Side-chain swaps in a minibinder for a Rhodobacter capsulatus cupin

The binder covered a patch of β-strands and flanking loops on a cupin domain-containing protein from Rhodobacter capsulatus, a surface that mixes hydrophobic, polar and charged residues. All structures here were modelled, and the effects on binding are estimates that no experiment has tested.

Target sequence: MHGFVGPIERLTKDNDAFRSPLFGTAQMDLTLFSLRRKDSLGAGERSACDQFLRIVTGKGRMTIGATTFRVGARDAILIPAGMGFTLHNIGRKRLRVYAVQAHGAAAPAAEAGGRAAAARASTERARQDMISEGGPADLSTP

Starting binder, a helical 76-residue design: SEDREEVIELVLYAMGQFTVERGEAYLDEAIAVAKRMGDEELVKALEEAKKVDTEDRKGYKEALKAAYKIIEKLEA

Computed backbone of the complex, before any changes:
């Protein structure tokens, strides 16, 4: 196994791909994201993993569960396993982030039915947010 | 059923993965469950979702739509 040391902020600033895997182990991955204007990440997603995101440049709207935050450069975001999230680029420039998912650290599973229902509720809210941003009332302009 | 709920959970986990490889691994698990269920239409839907190239943003959004449809059908 081989570790990773690198200039993460420069690598993130230079990334133009929607997603670019940098490095991974059995239990963690490090991925770069670059969101164009009006793009989103995480809509309707639910993970068994704790997740960390760091905003390097740009402005975003982060929804975690039922709470929405404005996020910008230098913000750190920690999302507990089981929660849905959406990150939406609300700026004019690319929203550039690096992110880590931690695999195999999941909390004990809740009853399958209950967790599935909770995940769908979080996913539906994220999906609704994505639809609202692209709806006719938005007059979708760059 | 427990199998239906397991597929739903695996699809949700696939949607949440930051890397294509891990997302596909969860979809492979979902397909295996769907095959045990004998639900050939579900298998086809999952395999079609897996075929979408999710490396770029367009494919990523397309795969999310497909995943939502699968989950919605399983809840019916």

Each variant was made from the parent, meaning the best design up to that point. Swaps always refer to the binder.

The first variant combined L12K, G16E and R57A. In helix 1, Leu12 grazed target Arg46 and the Gly16 backbone hydrogen-bonded to target Gln101. In helix 4, Arg57 lay against target Phe18 and Arg36 and formed a salt bridge with target Asp39. Computed binding went down sharply. No reliable pose emerged, and the loss could not be assigned to one swap.

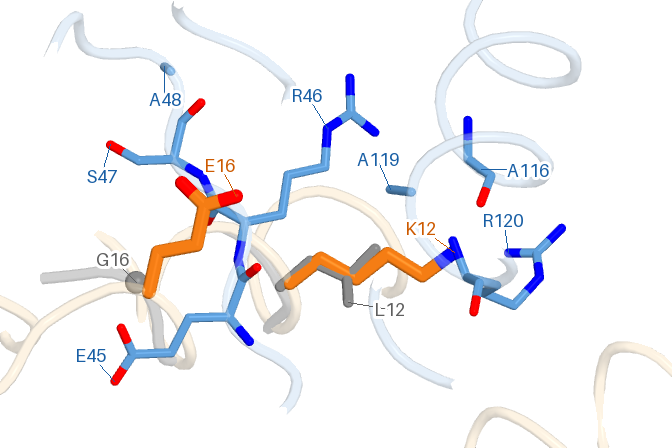
G16E and L12K laid onto the parent's pose near target Glu45 to Ala48, with old side chains gray, new ones orange and target residues blue. In every panel, a dashed line is a polar contact in that particular model; a bond that most other predictions lack is treated as absent in the text.

E9R reversed the charge of a helix 1 glutamate that only brushed target Arg46. The modelled interface deteriorated badly, leaving the binder's placement uncertain. So faint a contact did not explain the result.

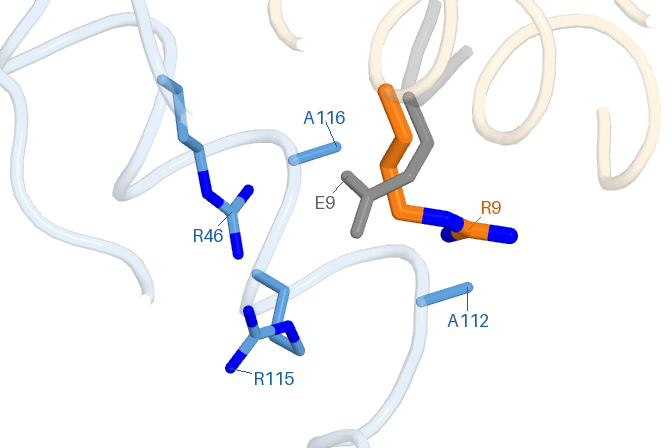
E9R laid onto the parent's pose, near target Arg46 and Arg115.

F18L changed the binder's Phe18, in the loop after helix 1. Its backbone hydrogen-bonded to target Arg19 and Gln101, and it nestled among target Phe33, Phe85, Ala99, Val100 and Gln101. The swap was predicted to diminish binding greatly. No dependable pose remained, probably because the smaller leucine could not replace a flat aromatic ring against these strands.

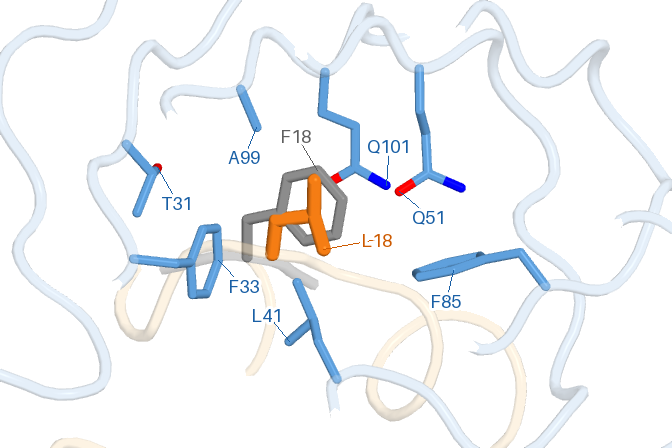
F18L among target Phe33, Phe85, Ala99 and Gln101.

M15K, R57V and K61Q came together. Binder Met15 had rested on target Glu45, while binder Arg57 and Lys61 paired with target Asp39. Computed binding went down, and the pose became uncertain. Losing the salt bridges may have contributed, though no swap was isolated.

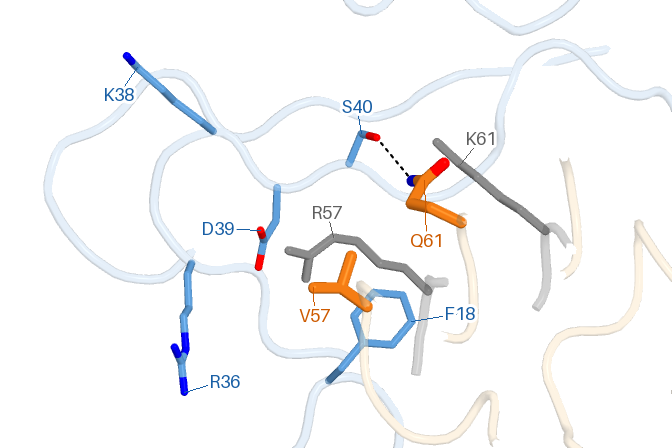
R57V and K61Q near target Phe18, Arg36 and Asp39.

R22S replaced a helix 2 arginine that hydrogen-bonded to the target's Thr25 and Ala26 backbone, formed a salt bridge with its Asp29, and both bonded to and leaned on its His103. The modelled interface deteriorated severely, with no trustworthy pose. Serine was presumably too short to reach these partners and offered the aspartate no countercharge.

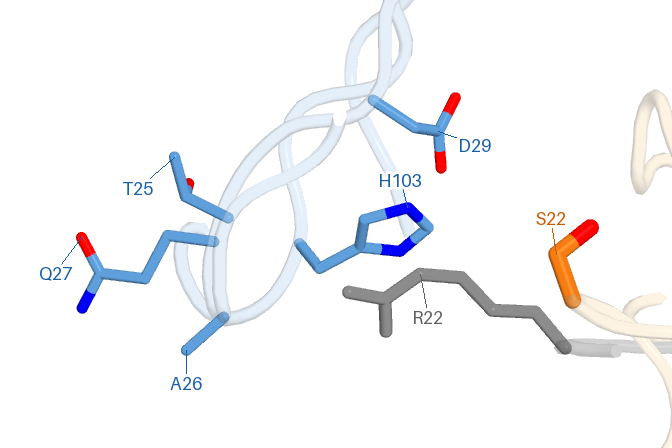
R22S laid onto the parent's pose, near target Thr25, Ala26, Asp29 and His103.

E55D shortened a loop glutamate that skimmed target Phe18, Arg19 and Pro21. Computed binding went up, and this variant became the parent. In a shifted pose, binder Asp55 made a salt bridge and a backbone-to-backbone hydrogen bond with target Arg19 and rested on target Pro21. The shorter side chain probably placed its carboxylate better against the arginine.

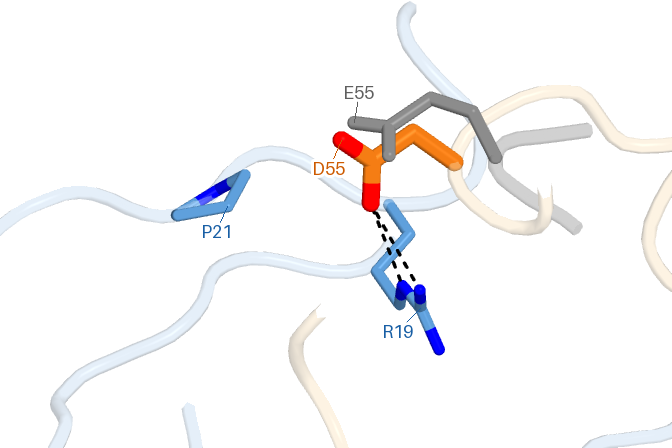
E55D beside target Arg19 and Pro21.

R22S was then made in the new parent, where Arg22 still held target Thr25, Ala26, Asp29 and His103. It was again predicted to diminish binding greatly. The binder could not be placed reliably, suggesting that its Asp55 did not compensate for the missing arginine.

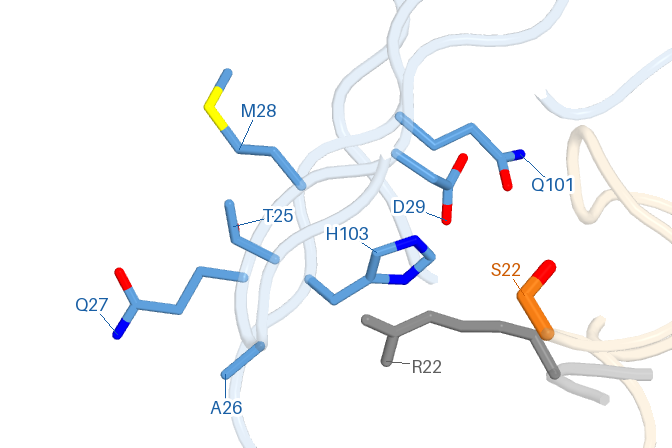
R22S laid onto the parent's pose, near target Thr25 to Asp29 and His103.

R22K, R57A and Y68K altered that same arginine, the arginine paired with target Asp39, and a helix 4 tyrosine bonded to the backbone of target Ala43. Computed binding held about level, and the parent was kept. The pose shifted, with Lys22 touching only target His103, Ala57 lying on target Phe18 and Asp39, and Lys68 retaining the tyrosine's bond. A long, positive side chain may suffice at position 22, although the other swaps could have masked a cost.

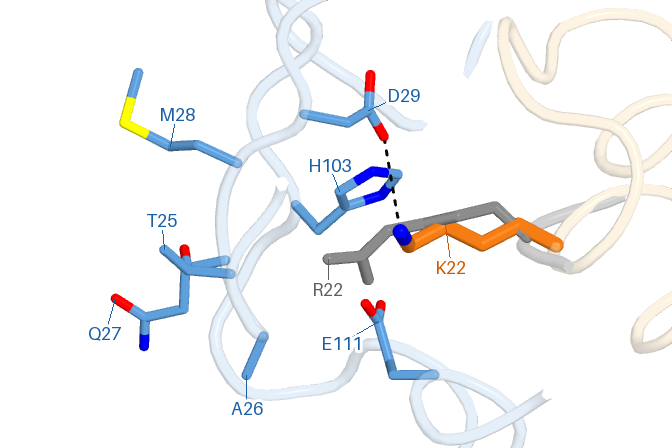
R22K near target Ala26, Asp29 and His103.

Another variant joined L10T, R57A and K61I. Of the old residues, only Arg57 steadily touched the target in this parent, around target Asp39. The modelled interface deteriorated greatly. Binder Thr10 and Ile61 made no lasting contact, but the pose moved and binder Asp55 lost its backbone bond to target Arg19. One possible cause was disturbed packing within the binder.

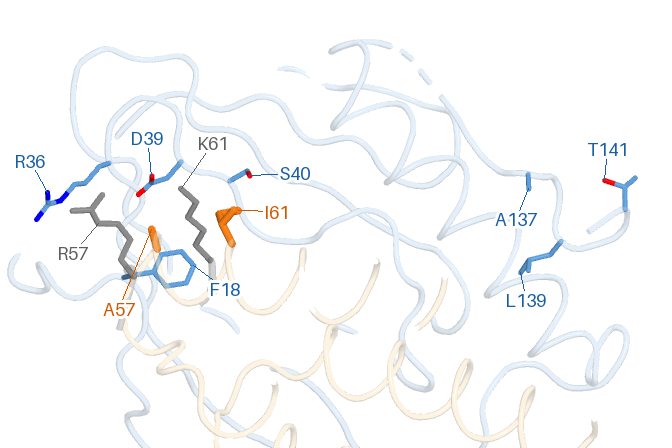
R57A and K61I near target Phe18, Arg36 and Asp39.

E9R, R57A and Y68R replaced the glutamate near target Arg46, the arginine beside target Arg36 and Asp39, and the tyrosine bonded to target Ala43. Together they were predicted to boost binding, and all were carried forward. In the shifted pose, Arg9 had no steady partner, Ala57 sat on target Phe18 and Asp39, and Arg68 kept the backbone bond. Binder Arg22 lost its salt bridge. Relief of repulsion from target Arg36 may have helped, but no swap could be credited alone, and the contacts did not explain why E9R was now tolerated.

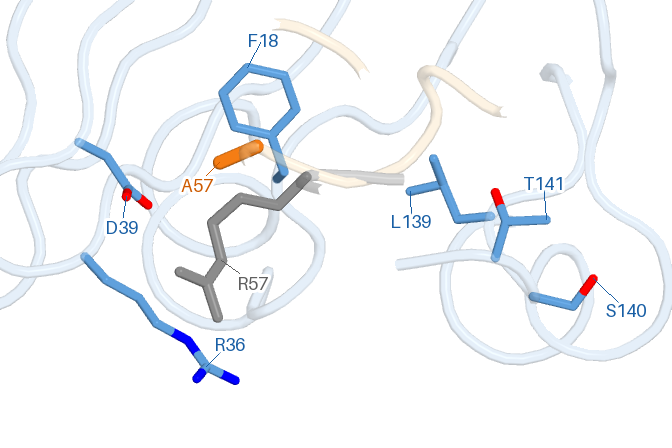
R57A beside target Phe18, Arg36 and Asp39.

E29L changed a helix 2 glutamate lying against target Pro108. Computed binding was essentially unchanged, so the swap was not kept. Leucine made the same contact, which suggested that the charge mattered little there.

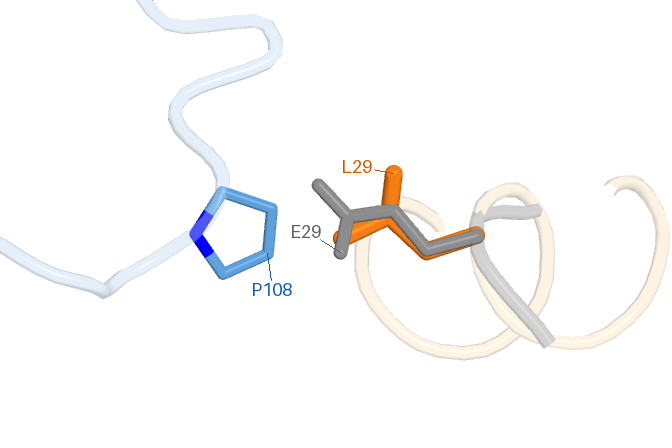
E29L beside target Pro108.

Y60I removed a helix 4 tyrosine that pressed on target Phe18 and Leu41 and hydrogen-bonded to the backbone of target Gly42. Computed binding went down steeply, and no convincing pose was found. Isoleucine has neither the ring nor the hydroxyl, so hydrophobicity alone was apparently insufficient.

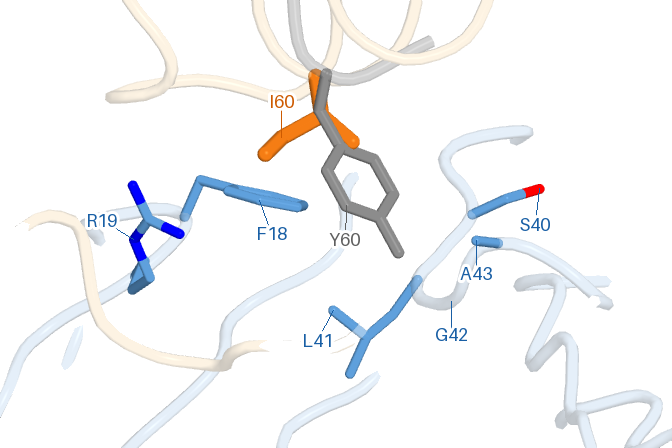
Y60I near target Phe18, Leu41 and Gly42.

Q17D, T19N and E29R were tried together. The binder's Gln17 had lightly touched target Arg19, Cys49, Gln101 and His103, its Thr19 met target Asp29, and its Glu29 met target Pro108. The modelled interface deteriorated. As the pose shifted, binder Asn19 kept only faint contacts and binder Arg29 no steady ones. The new Asp17 lay on target Gln101 and close to target Asp29, where like charges may have repelled.

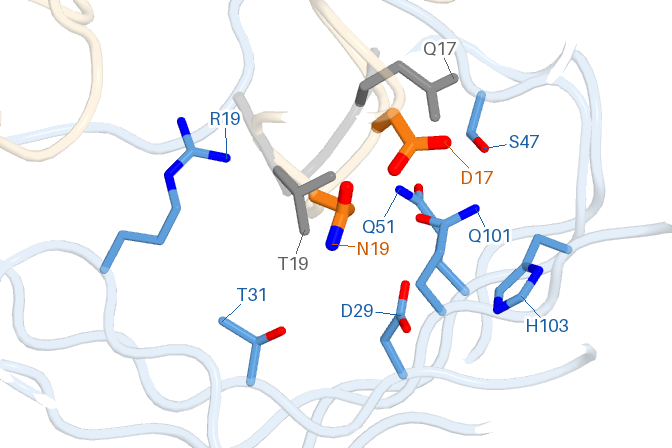
Q17D and T19N near target Arg19, Asp29 and Gln101.

F18L, R22N and A57V changed the ring lodged by target Phe33 and Phe85, the arginine bonded to target Thr25 and Ala26, and the alanine on target Phe18 and Asp39. This set was predicted to diminish binding severely. It gave no reliable pose, in keeping with the earlier single swaps at binder positions 18 and 22.

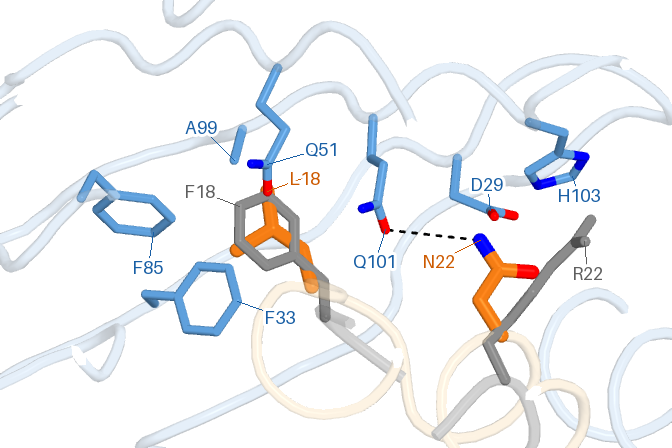
F18L and R22N near target Asp29, Phe33, Phe85 and His103.

Y26F, Y60T and R68M affected contacts with target Pro108, with target Phe18, Leu41 and Gly42, and with target Ala43, respectively. Computed binding went far down. In an altered pose, binder Phe26 and Met68 had no stable partners, while Thr60 hydrogen-bonded to target Arg19 and binder Thr54 lost a bond to that residue. Given Y60I, the loss of Tyr60 was a plausible contributor.

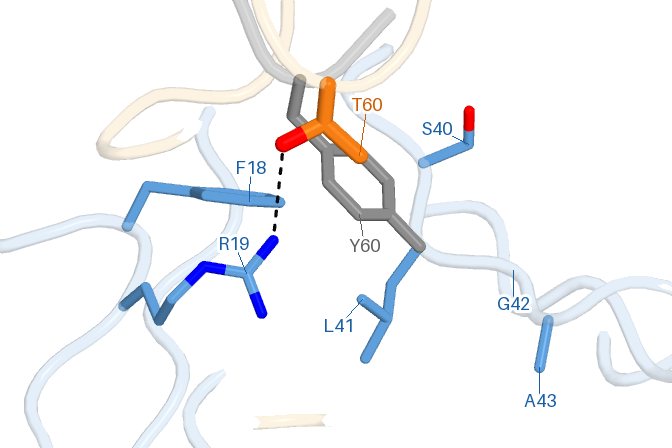
Y60T near target Phe18, Arg19 and Leu41.

R22L put a hydrophobic residue in place of the arginine that bonded to target Thr25 and Ala26 and leaned on target His103. The modelled interface deteriorated sharply. Leucine still touched the histidine but lost the backbone bonds. Lysine had also lacked those bonds in a variant that held level, so the missing positive charge may have mattered.

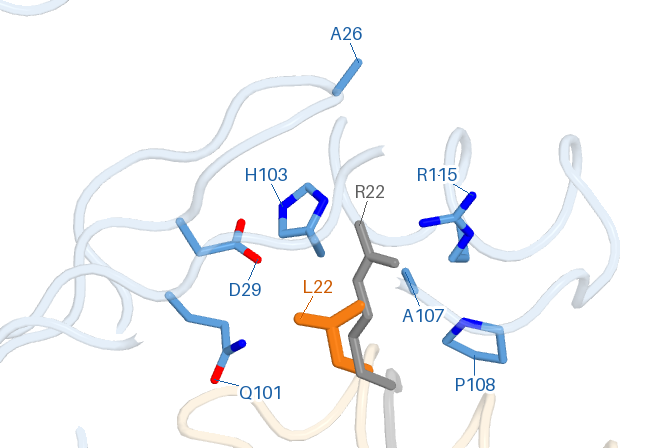
R22L near target Ala26, Asp29 and His103.

T19S trimmed a methyl group from the loop threonine resting on target Asp29. Predicted binding stayed much the same, and the parent was retained. Serine only grazed target Arg19, Asp29 and Gln101, but the pose shifted and binder Arg22 regained its salt bridge, perhaps offsetting the lost packing.

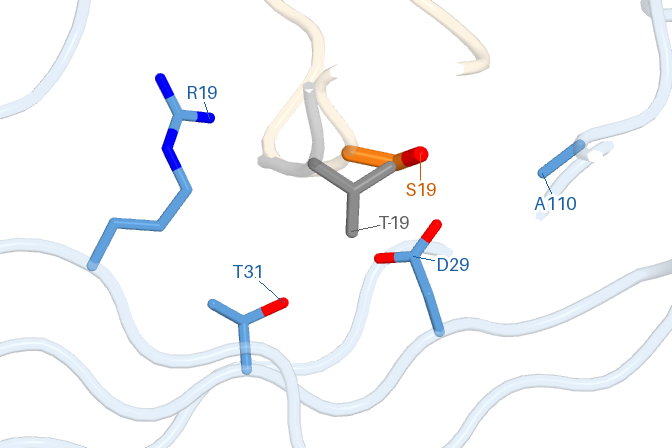
T19S near target Arg19, Asp29 and Thr31.

Q17A, F18R and Y60D replaced a glutamine loosely touching target Gln101 and its neighbours, the ring against target Phe33 and Phe85, and the ring against target Phe18 and Leu41. Computed binding went down drastically, with no credible pose. Placing charges at both largely hydrophobic sites was probably costly, though the effects were not separated.

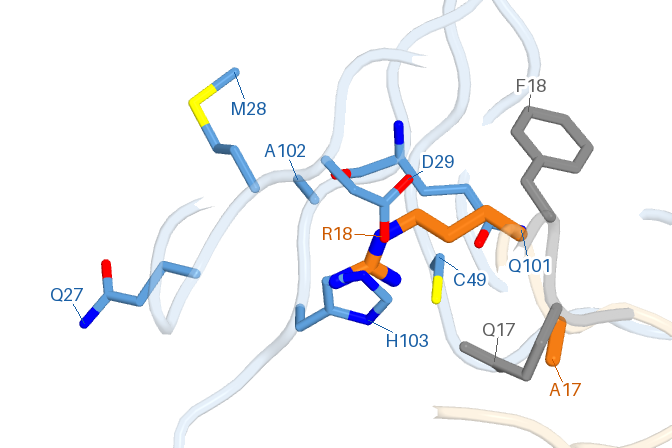
F18R and Q17A laid onto the parent's pose, near target Asp29, Gln101 and His103.

The best design overall carried E9R, E55D, R57A and Y68R. Its interface was modelled with confidence, and its computed binding was far above that of the start.

Final sequence: SEDREEVIRLVLYAMGQFTVERGEAYLDEAIAVAKRMGDEELVKALEEAKKVDTDDAKGYKEALKAARKIIEKLEA

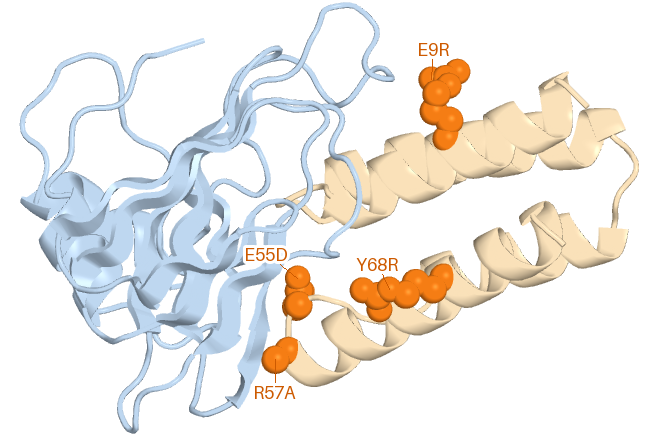
The final complex, with the target pale blue, the binder pale orange and side chains that differ from the start as orange spheres.

The predictions favored a binder anchored by its Phe18, Arg22 and Tyr60. Position 18 called for an aromatic ring against target Phe33, Phe85 and Ala99, with backbone bonds to target Arg19 and Gln101. Position 60 suited a tyrosine that covered target Phe18 and Leu41 while bonding to target Gly42. Position 22 preferred a long, positive side chain near target Thr25, Ala26 and His103.

Around these anchors, the models favored aspartate over glutamate at binder position 55, facing target Arg19, the only gain traced to a single swap. Alanine at 57 and a long hydrogen-bond donor at 68 were supported only in combination, while binder positions 19 and 29 tolerated serine and leucine, respectively. The predictions argued against aliphatic or charged replacements for either anchoring ring, short or uncharged residues at 22 and, more tentatively, an acidic side chain near target Asp29.